# Nanobody swaps against Excinuclease ABC, C subunit-like

The target is the bacterial protein Excinuclease ABC, C subunit-like.

Target sequence: MSRSYDVYILASRYRGTLYVGVTNDLPRRIAEHKAGAADGFTKKYNIKILVHVEEYSSILEARTREHVLKRWRRDWKIALIEKLNPDWRDLSNDL

Starting nanobody, numbered sequentially along the chain: EVQLVESGGGVVQPGGSLRLSCAASGFTISGLGNYWYRQAAGIERELIASIHNAGFTYYVDSVKGRFTISRDNSENTMYLQMNSLRAEDTGLYYCATLMMSAESASAVWGQGTLVTVSS

Folding the sequences together gives this model.
């Protein structure tokens, strides 16, 4: 079974604190973040809303994209999110 | 040319059903997030459903349990099955995807298909 890789952005709230991550199992990883079991930073700042997802077939592409997004200015990340999710809806709402 | 084309809109009675299609050309939807929006008259476009390859879905509360988003990668097409339609579902329905390149992302939008629910 081939796996896909997701580059994702979590937010603490509308235009709140952002976290960029990459995973091969997005449902499990998001559940871990929501439970405060994934990452000390996202636990500390209550960063749990899935606001952006990009899917890749290659780990190299996904890791490259994650690295790029982590270096982006905050306002560039906000603009990216708002292209398709201007209301900052939790895209994992039915998880 | 990169393009999304919606179809399947029309006039339907309350309680009825419609299936919207969104066909992609010039690129492959496999591995991309797929999104459906609706825009009622005088209101800003709202995200109502999305789907990702991992089976990860989102539905806004007003459509949850009535609408189902899906896709067929072999037909390069995504769908929105709309059941138990209500008058407040009337509007233009748009599909969208986020097309990725090495250092950028751009939204690709369809032209919209009109759904009218009238008694």
């Amino acid at each position: 079974m081939s796996r896909s890789y997701d580059v994702y952005i979590l937010a603490s709230r509308y235009r709140g604190t952002l976290y960029v991550g990459v995973t091969n199992d997005l449902p499990r990883r998001i559940a871990e973040h929501k439970a405060g079991a994934a990452d000390g930073f996202t636990k500390k700042y209550n960063i749990k809303i899935l606001v952006h997802v990009e899917e890749y077939s290659s780990i190299l592409e996904a890791r490259t994209r994650e690295h790029v997004l982590k270096r982006w200015r905050r306002d560039w990340k906000i603009a990216l999110i708002e292209k398709l999710n201007p209301d900052w809806r939790d895209l994992s709402n039915d998880l | 040319e990169v393009q999304l084309v919606e179809s399947g809109g029309g006039v339907v009675q309350p309680g009825g059903s419609l299936r919207l299609s969104c066909a992609a050309s010039g690129f492959t939807i496999s591995g991309l997030g797929n999104y459906w929006y609706r825009q009622a008259a005088g209101i800003e476009r709202e995200l109502i459903a999305s789907i990702h390859n991992a089976g990860f879905t989102y539905y806004v509360d007003s459509v949850k349990g009535r609408f189902t988003i899906s896709r067929d990668n072999s037909e390069n097409t995504m769908y929105l099955q709309m059941n138990s339609l209500r008058a407040e579902d009337t509007g233009l329905y748009y599909c969208a995807t986020l097309m990725m390149s090495a250092e950028s992302a751009s939204a690709v939008w369809g032209q919209g298909t009109l759904v009218t629910v009238s008694s």

Every structure and outcome here is a computed prediction, and none rests on a binding measurement.

## The binding loops and the surface around target L84

What does E103R, in the binder's CDR3, do to the starting design?

Result: Predicted binding is greatly reduced. E103 only grazes target R65 and W72, and the variant cannot be placed reliably. A positive charge near R65 may be repelled. The start remains the working design, on which new variants are built.

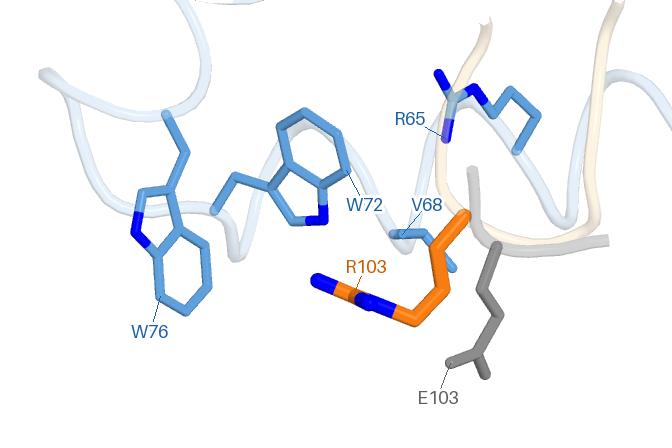
E103R laid onto the earlier pose, with the old side chain gray, the new one orange and target R65, V68, W72 and W76 blue. Dashes in these pictures mark polar contacts in a single prediction; some don't hold up in repeat predictions, and the text doesn't count them.

How does the binder fare with Y35K in CDR1 and T57A in CDR2?

Result: The pair scores far below the working design. Binder Y35 rests against target L84, while T57 brushes target L91 and D94. No dependable binding arrangement emerges afterward. Lysine is plausibly a poor partner for leucine, though T57A may contribute too.

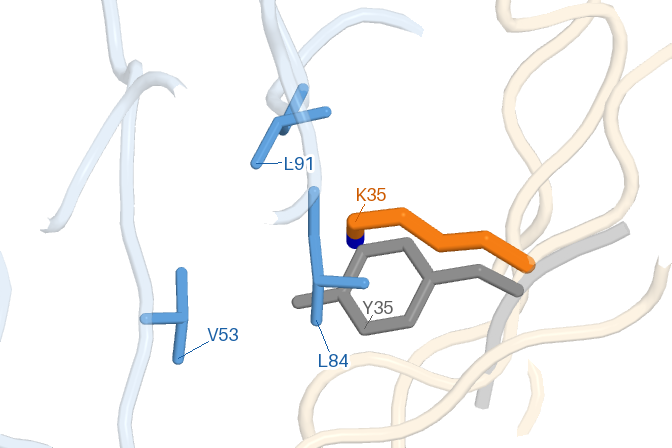
Y35K beside target V53, L84 and L91.

What follows from A54V in CDR2?

Result: The modelled interface improves. Alanine hardly reaches target P27 and E55, whereas valine packs against target L26 and P27. Its branched hydrocarbon probably fills space beside this nonpolar patch. A54V enters the working design.

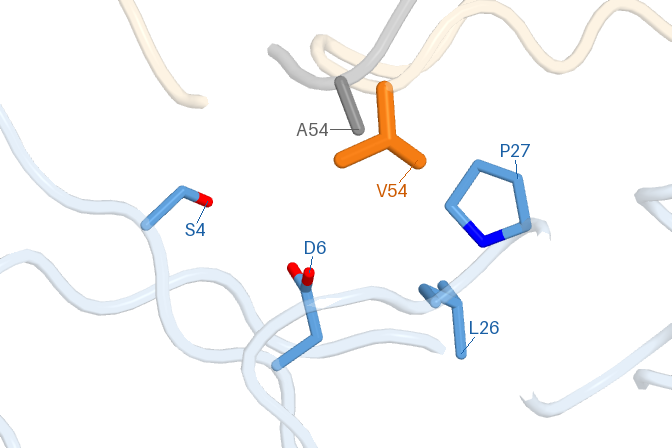
A54V with target S4, D6, L26 and P27.

What is the effect of L98D in CDR3?

Result: The swap is predicted to diminish binding sharply. Binder L98 lies against target L84, and the aspartate variant has no trustworthy pose. A likely reason is that a carboxylate gives up water at a high cost and gains little from a neighbouring leucine.

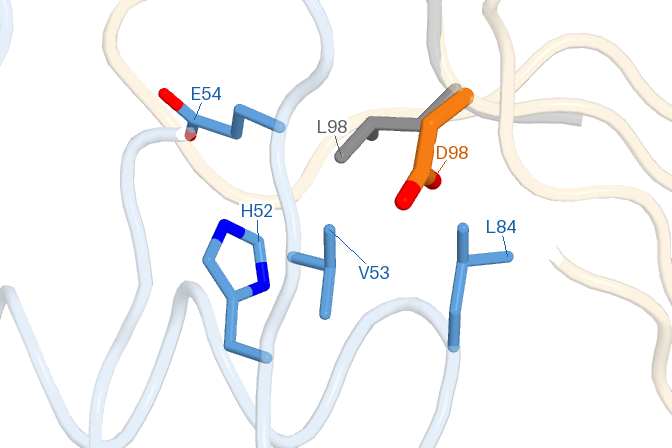
L98D laid onto the earlier pose, near target H52, V53, E54 and L84.

## CDR2 and its neighbouring loops

How do the CDR2 swaps S50N and F56Y perform together?

Result: This variant is a much poorer predicted binder. Binder S50 skims target L91, while F56 nestles among target L26, P27, I30, L50, S92 and L95. The new contacts are uncertain. That largely hydrophobic pocket may disfavor a tyrosine hydroxyl, or asparagine may crowd its surroundings.

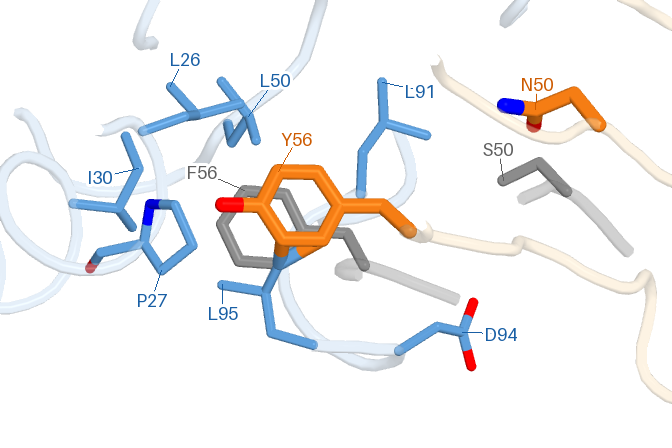
F56Y and S50N among target L26, P27, I30, L50, L91, D94 and L95.

Does G31N in CDR1 change the prediction?

Result: It scores far below the working design. Binder G31 makes only glancing contact with target E55, which does not explain why the variant lacks a reliable pose. Glycine may allow a backbone shape that the loop needs.

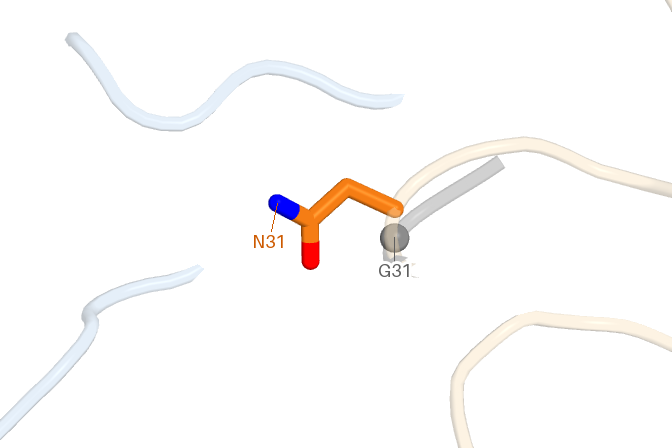
G31N laid onto the earlier pose, with no target residue close enough to draw.

What happens with A102N in CDR3?

Result: Predicted binding falls steeply. Binder A102 sits just within reach of target T64 and R65, on a helix, and the variant's position is unresolved. Such light contacts offer no clear cause, although a larger, polar side chain may fit poorly here.

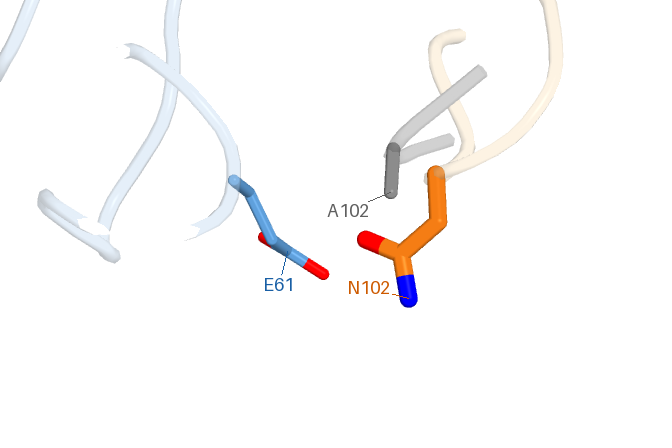
A102N overlaid on the earlier pose, near target E61.

How does Y35L in CDR1 compare with the working design?

Result: It is a far poorer predicted binder. The tyrosine lies against target L84, but leucine yields no convincing complex. Since leucine is also hydrophobic, oiliness alone seems insufficient, and the reach or flat shape of the ring may matter. That reading also fits the variant containing Y35K.

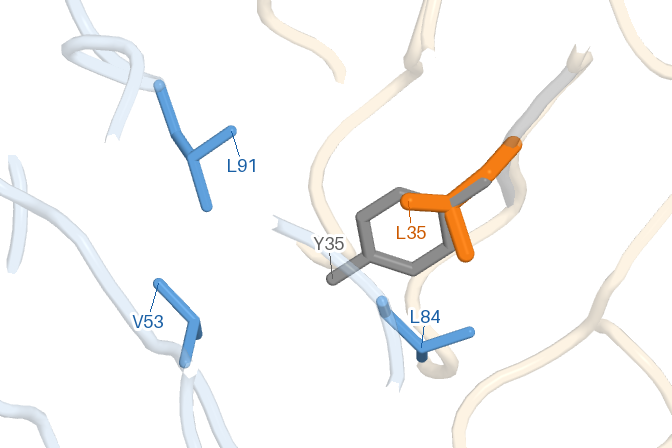
Y35L overlaid on the earlier pose, beside target V53, L84 and L91.

What comes of combining V54Y and Y58Q in CDR2?

Result: The modelled interface deteriorates severely. Binder V54 meets target L26 and P27, while Y58 hydrogen-bonds to target R89 and lies along R89, L91 and N93. The variant has no settled placement. Tyrosine could be too bulky at 54, and glutamine lacks the broad ring at 58, but the effects cannot be separated.

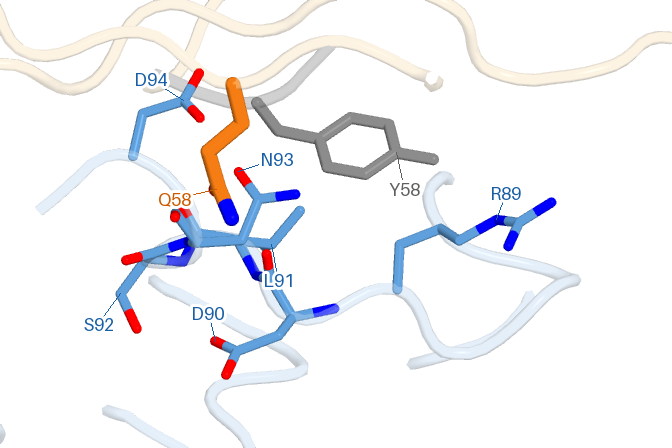
Y58Q laid onto the earlier pose, along target R89 through D94.

Where does A107I in CDR3 rank?

Result: It scores far below the working design. Binder A107 touches target L84, and with isoleucine the binding mode becomes uncertain. Binder Y35, Y37, L98 and W109 also gather around that leucine, so there may be no room for a larger side chain.

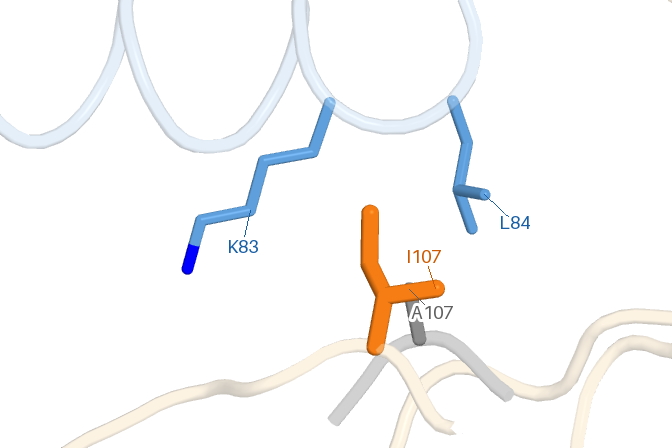
A107I next to target K83 and L84.

## Around the target strand from V53 to Y56

What does M100A in CDR3 do?

Result: Predicted binding is improved. Methionine contacts target E54 and Y56, while alanine keeps only E54, and a backbone hydrogen bond between binder N53 and target E55 also disappears. These losses do not explain the gain. Perhaps the loop settles more easily without a long, flexible side chain. M100A joins A54V in the working design.

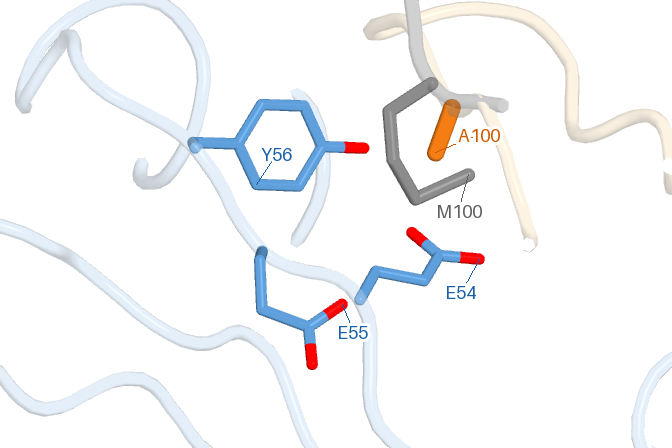
M100A beside target E54, E55 and Y56.

How does the binder respond to H52M with N53L in CDR2?

Result: The pair is predicted to diminish binding greatly. Binder H52 rests on target V53 and hydrogen-bonds to target E55, while binder N53 grazes target S4. The variant cannot be positioned with confidence. Neither new side chain can donate a hydrogen bond, which may matter beside an acidic residue.

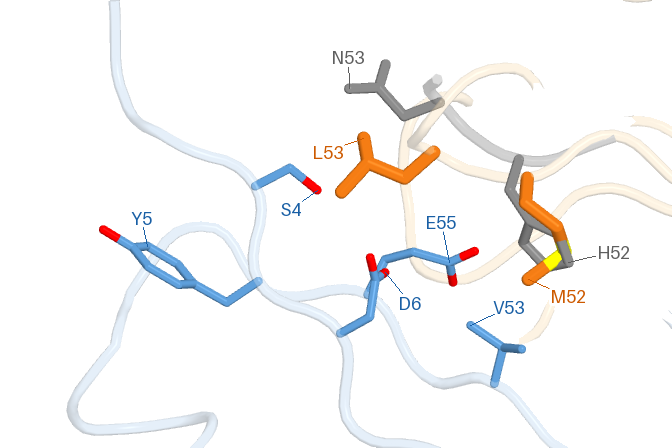
H52M and N53L laid onto the earlier pose, with target S4, Y5, D6, V53 and E55.

What about H52R together with F56S, both in CDR2?

Result: The modelled interface deteriorates markedly. Arginine forms salt bridges with target D6 and E55 and packs against E55, giving up histidine's contact with target V53. Serine keeps no steady hold on the pocket that F56 fills.

Elsewhere, binder V54 loses target P27, binder T57 loses its backbone hydrogen bond with target D94, and binder Y58 trades target L91 for D94. Binder N53 regains its bond to target E55, but binder E44 approaches the like-charged target D87. The new salt bridges apparently cannot offset the disruption.

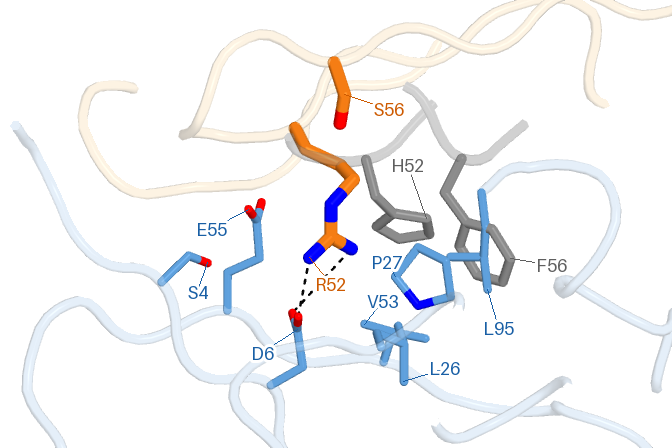
H52R and F56S with target D6, L26, P27, V53, E55 and L95.

How does H52R fare when paired with E103F in CDR3?

Result: This variant scores far below the working design. Arginine again bridges to target D6 and E55 and leaves target V53. Phenylalanine packs against target T64 and V68, replacing glutamate's faint contacts with target R65 and W72. Binder E46 gains a salt bridge to target R89, while binder V54 loses target P27. Both H52R variants lose that contact, hinting that arginine displaces CDR2, though neither isolates the swap.

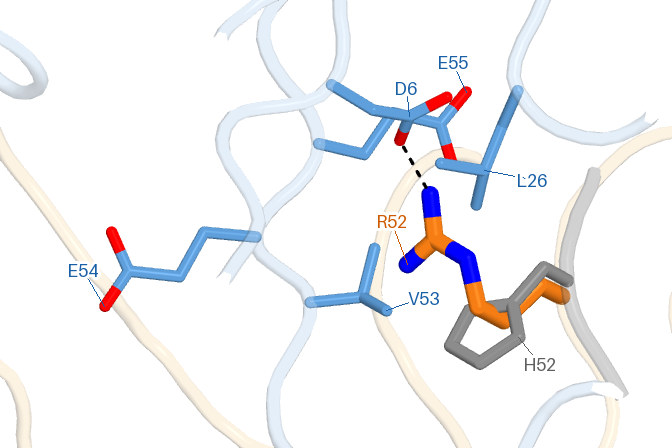
H52R near target D6, L26, V53, E54 and E55.

What do A100W and E103Y in CDR3 produce?

Result: They give a much poorer predicted binder. Binder A100 sits against target E54, and E103 lightly meets target R65 and W72. With both aromatics, no reliable complex emerges. Crowding at 100 would agree with alanine outscoring methionine, but every variant that replaces E103 also fares badly.

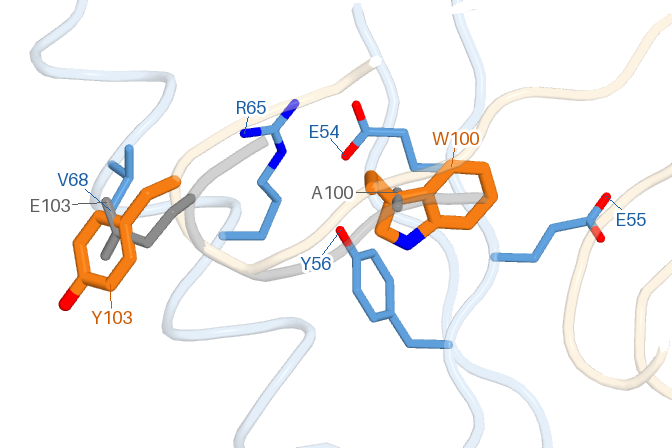
A100W and E103Y with target E54, E55, Y56, R65 and V68.

How does S101I in CDR3 affect the design?

Result: Predicted binding is heavily reduced. Binder S101 makes a backbone hydrogen bond to target Y56, and the isoleucine variant's contacts cannot be trusted. Isoleucine has the same backbone atoms, so the harm may be indirect, with its bulk shifting the loop.

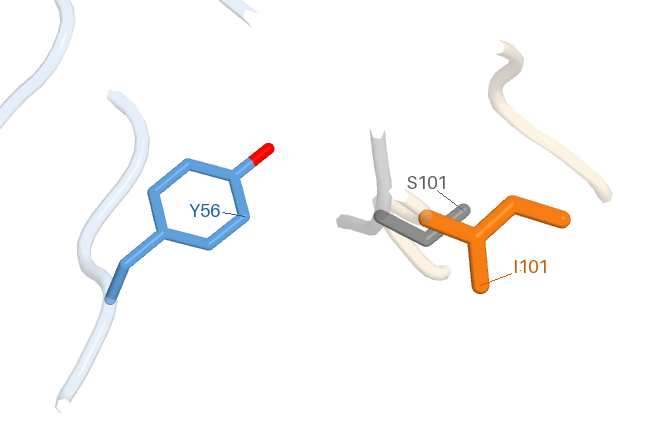
S101I beside target Y56.

## CDR3 and the target's C-terminal loop

What is the outcome of Y58I in CDR2 with S104E in CDR3?

Result: The variant scores far below the working design. Binder Y58 spreads across target R89, L91 and N93, and S104 just reaches target R65. The new pose is indeterminate, even though glutamate could in principle attract R65. Loss of the ring is a plausible cause, as with Y58Q, but neither swap is tested alone.

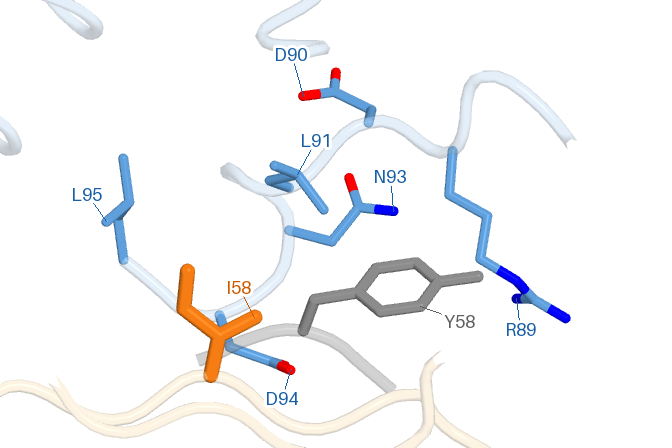
Y58I with target R89, D90, L91, N93, D94 and L95.

What happens when CDR3 takes M99L and S101T?

Result: The pair is predicted to boost binding. Neither methionine nor leucine at 99 contacts the target steadily, and threonine keeps serine's backbone hydrogen bond to target Y56. The gains lie elsewhere: binder T57 adds a hydrogen bond to target D94, and binder A107 now packs against target K83. The swaps may subtly reseat the binder, though neither can be credited alone. Both are carried forward.

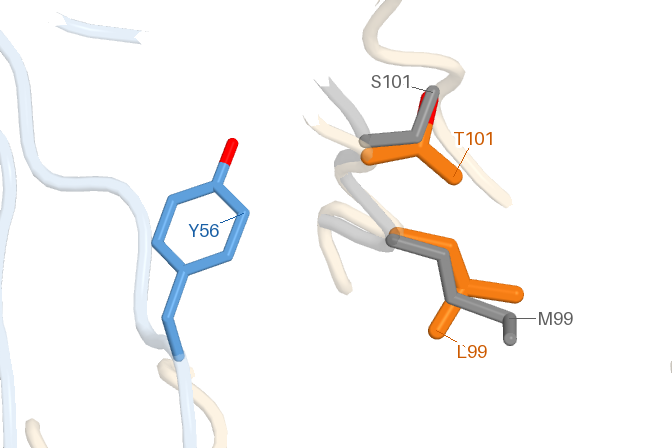
S101T and M99L shown with target Y56.

How do F56S in CDR2 and T101S in CDR3 compare with this working design?

Result: Predicted binding is drastically reduced. Binder F56 contacts target L26, L50, S92 and L95, and the T101 backbone bonds to target Y56. The variant finds no credible placement. Serine at 101 supports that bond in earlier working designs, so emptying the hydrophobic pocket is the likelier cause.

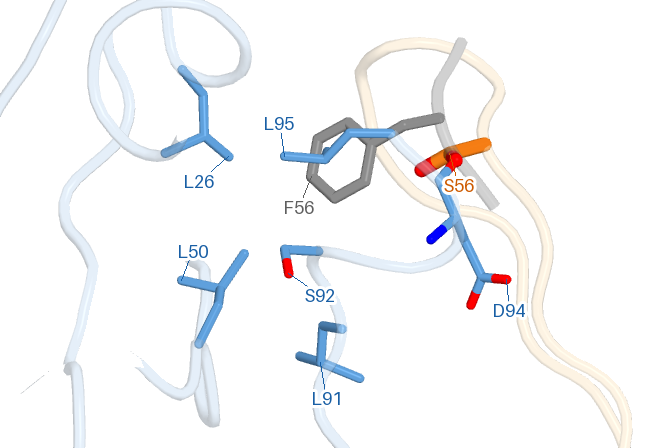
F56S among target L26, L50, L91, S92, D94 and L95.

## The whole interface

The best design overall carries A54V, M99L, M100A and S101T. It scores far above the start, and its interface is predicted with moderate confidence.

Final sequence: EVQLVESGGGVVQPGGSLRLSCAASGFTISGLGNYWYRQAAGIERELIASIHNVGFTYYVDSVKGRFTISRDNSENTMYLQMNSLRAEDTGLYYCATLLATAESASAVWGQGTLVTVSS

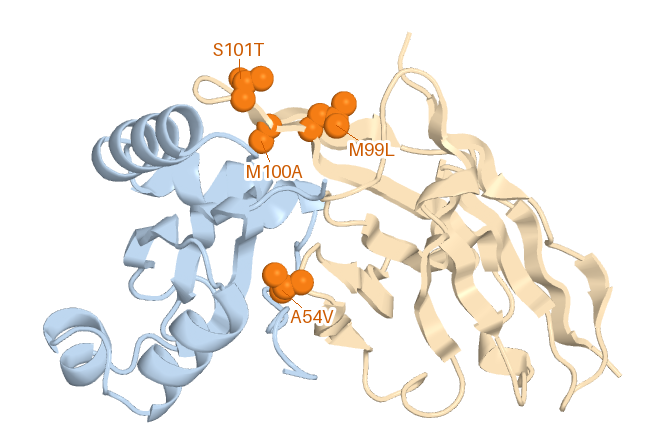
The final complex, with the target pale blue, the binder pale orange and the side chains that differ from the start as orange spheres.

The predictions favor a binder that covers two hydrophobic areas. Around target L84, they favor aromatic Y35, nonpolar L98 and small A107, alongside the unvaried framework residues Y37 and W109. At the patch formed by target L26, P27, L50 and L95, they favor phenylalanine at binder position 56 and a modest hydrophobic side chain, valine, at 54.

Polar contacts accompany this packing. Along the target's C-terminal loop, binder Y58 supplies a ring and a hydrogen bond to target R89, while binder T57 and K64 engage target D94. Along the strand, binder H52 combines packing on target V53 with a hydrogen bond to target E55. CDR3 scores best with compact residues at 100 to 102, with T101 accompanied by L99 and bonded through its backbone to target Y56.

The predictions disfavor charges beside target L84, extra bulk at binder positions 102 and 107, isoleucine at 101, and the tested replacements of G31 and E103, however light their contacts. Variants that lose the rings at 35, 56 or 58 all score poorly, and added salt bridges bring no net predicted benefit in the variants where CDR2 packing slips.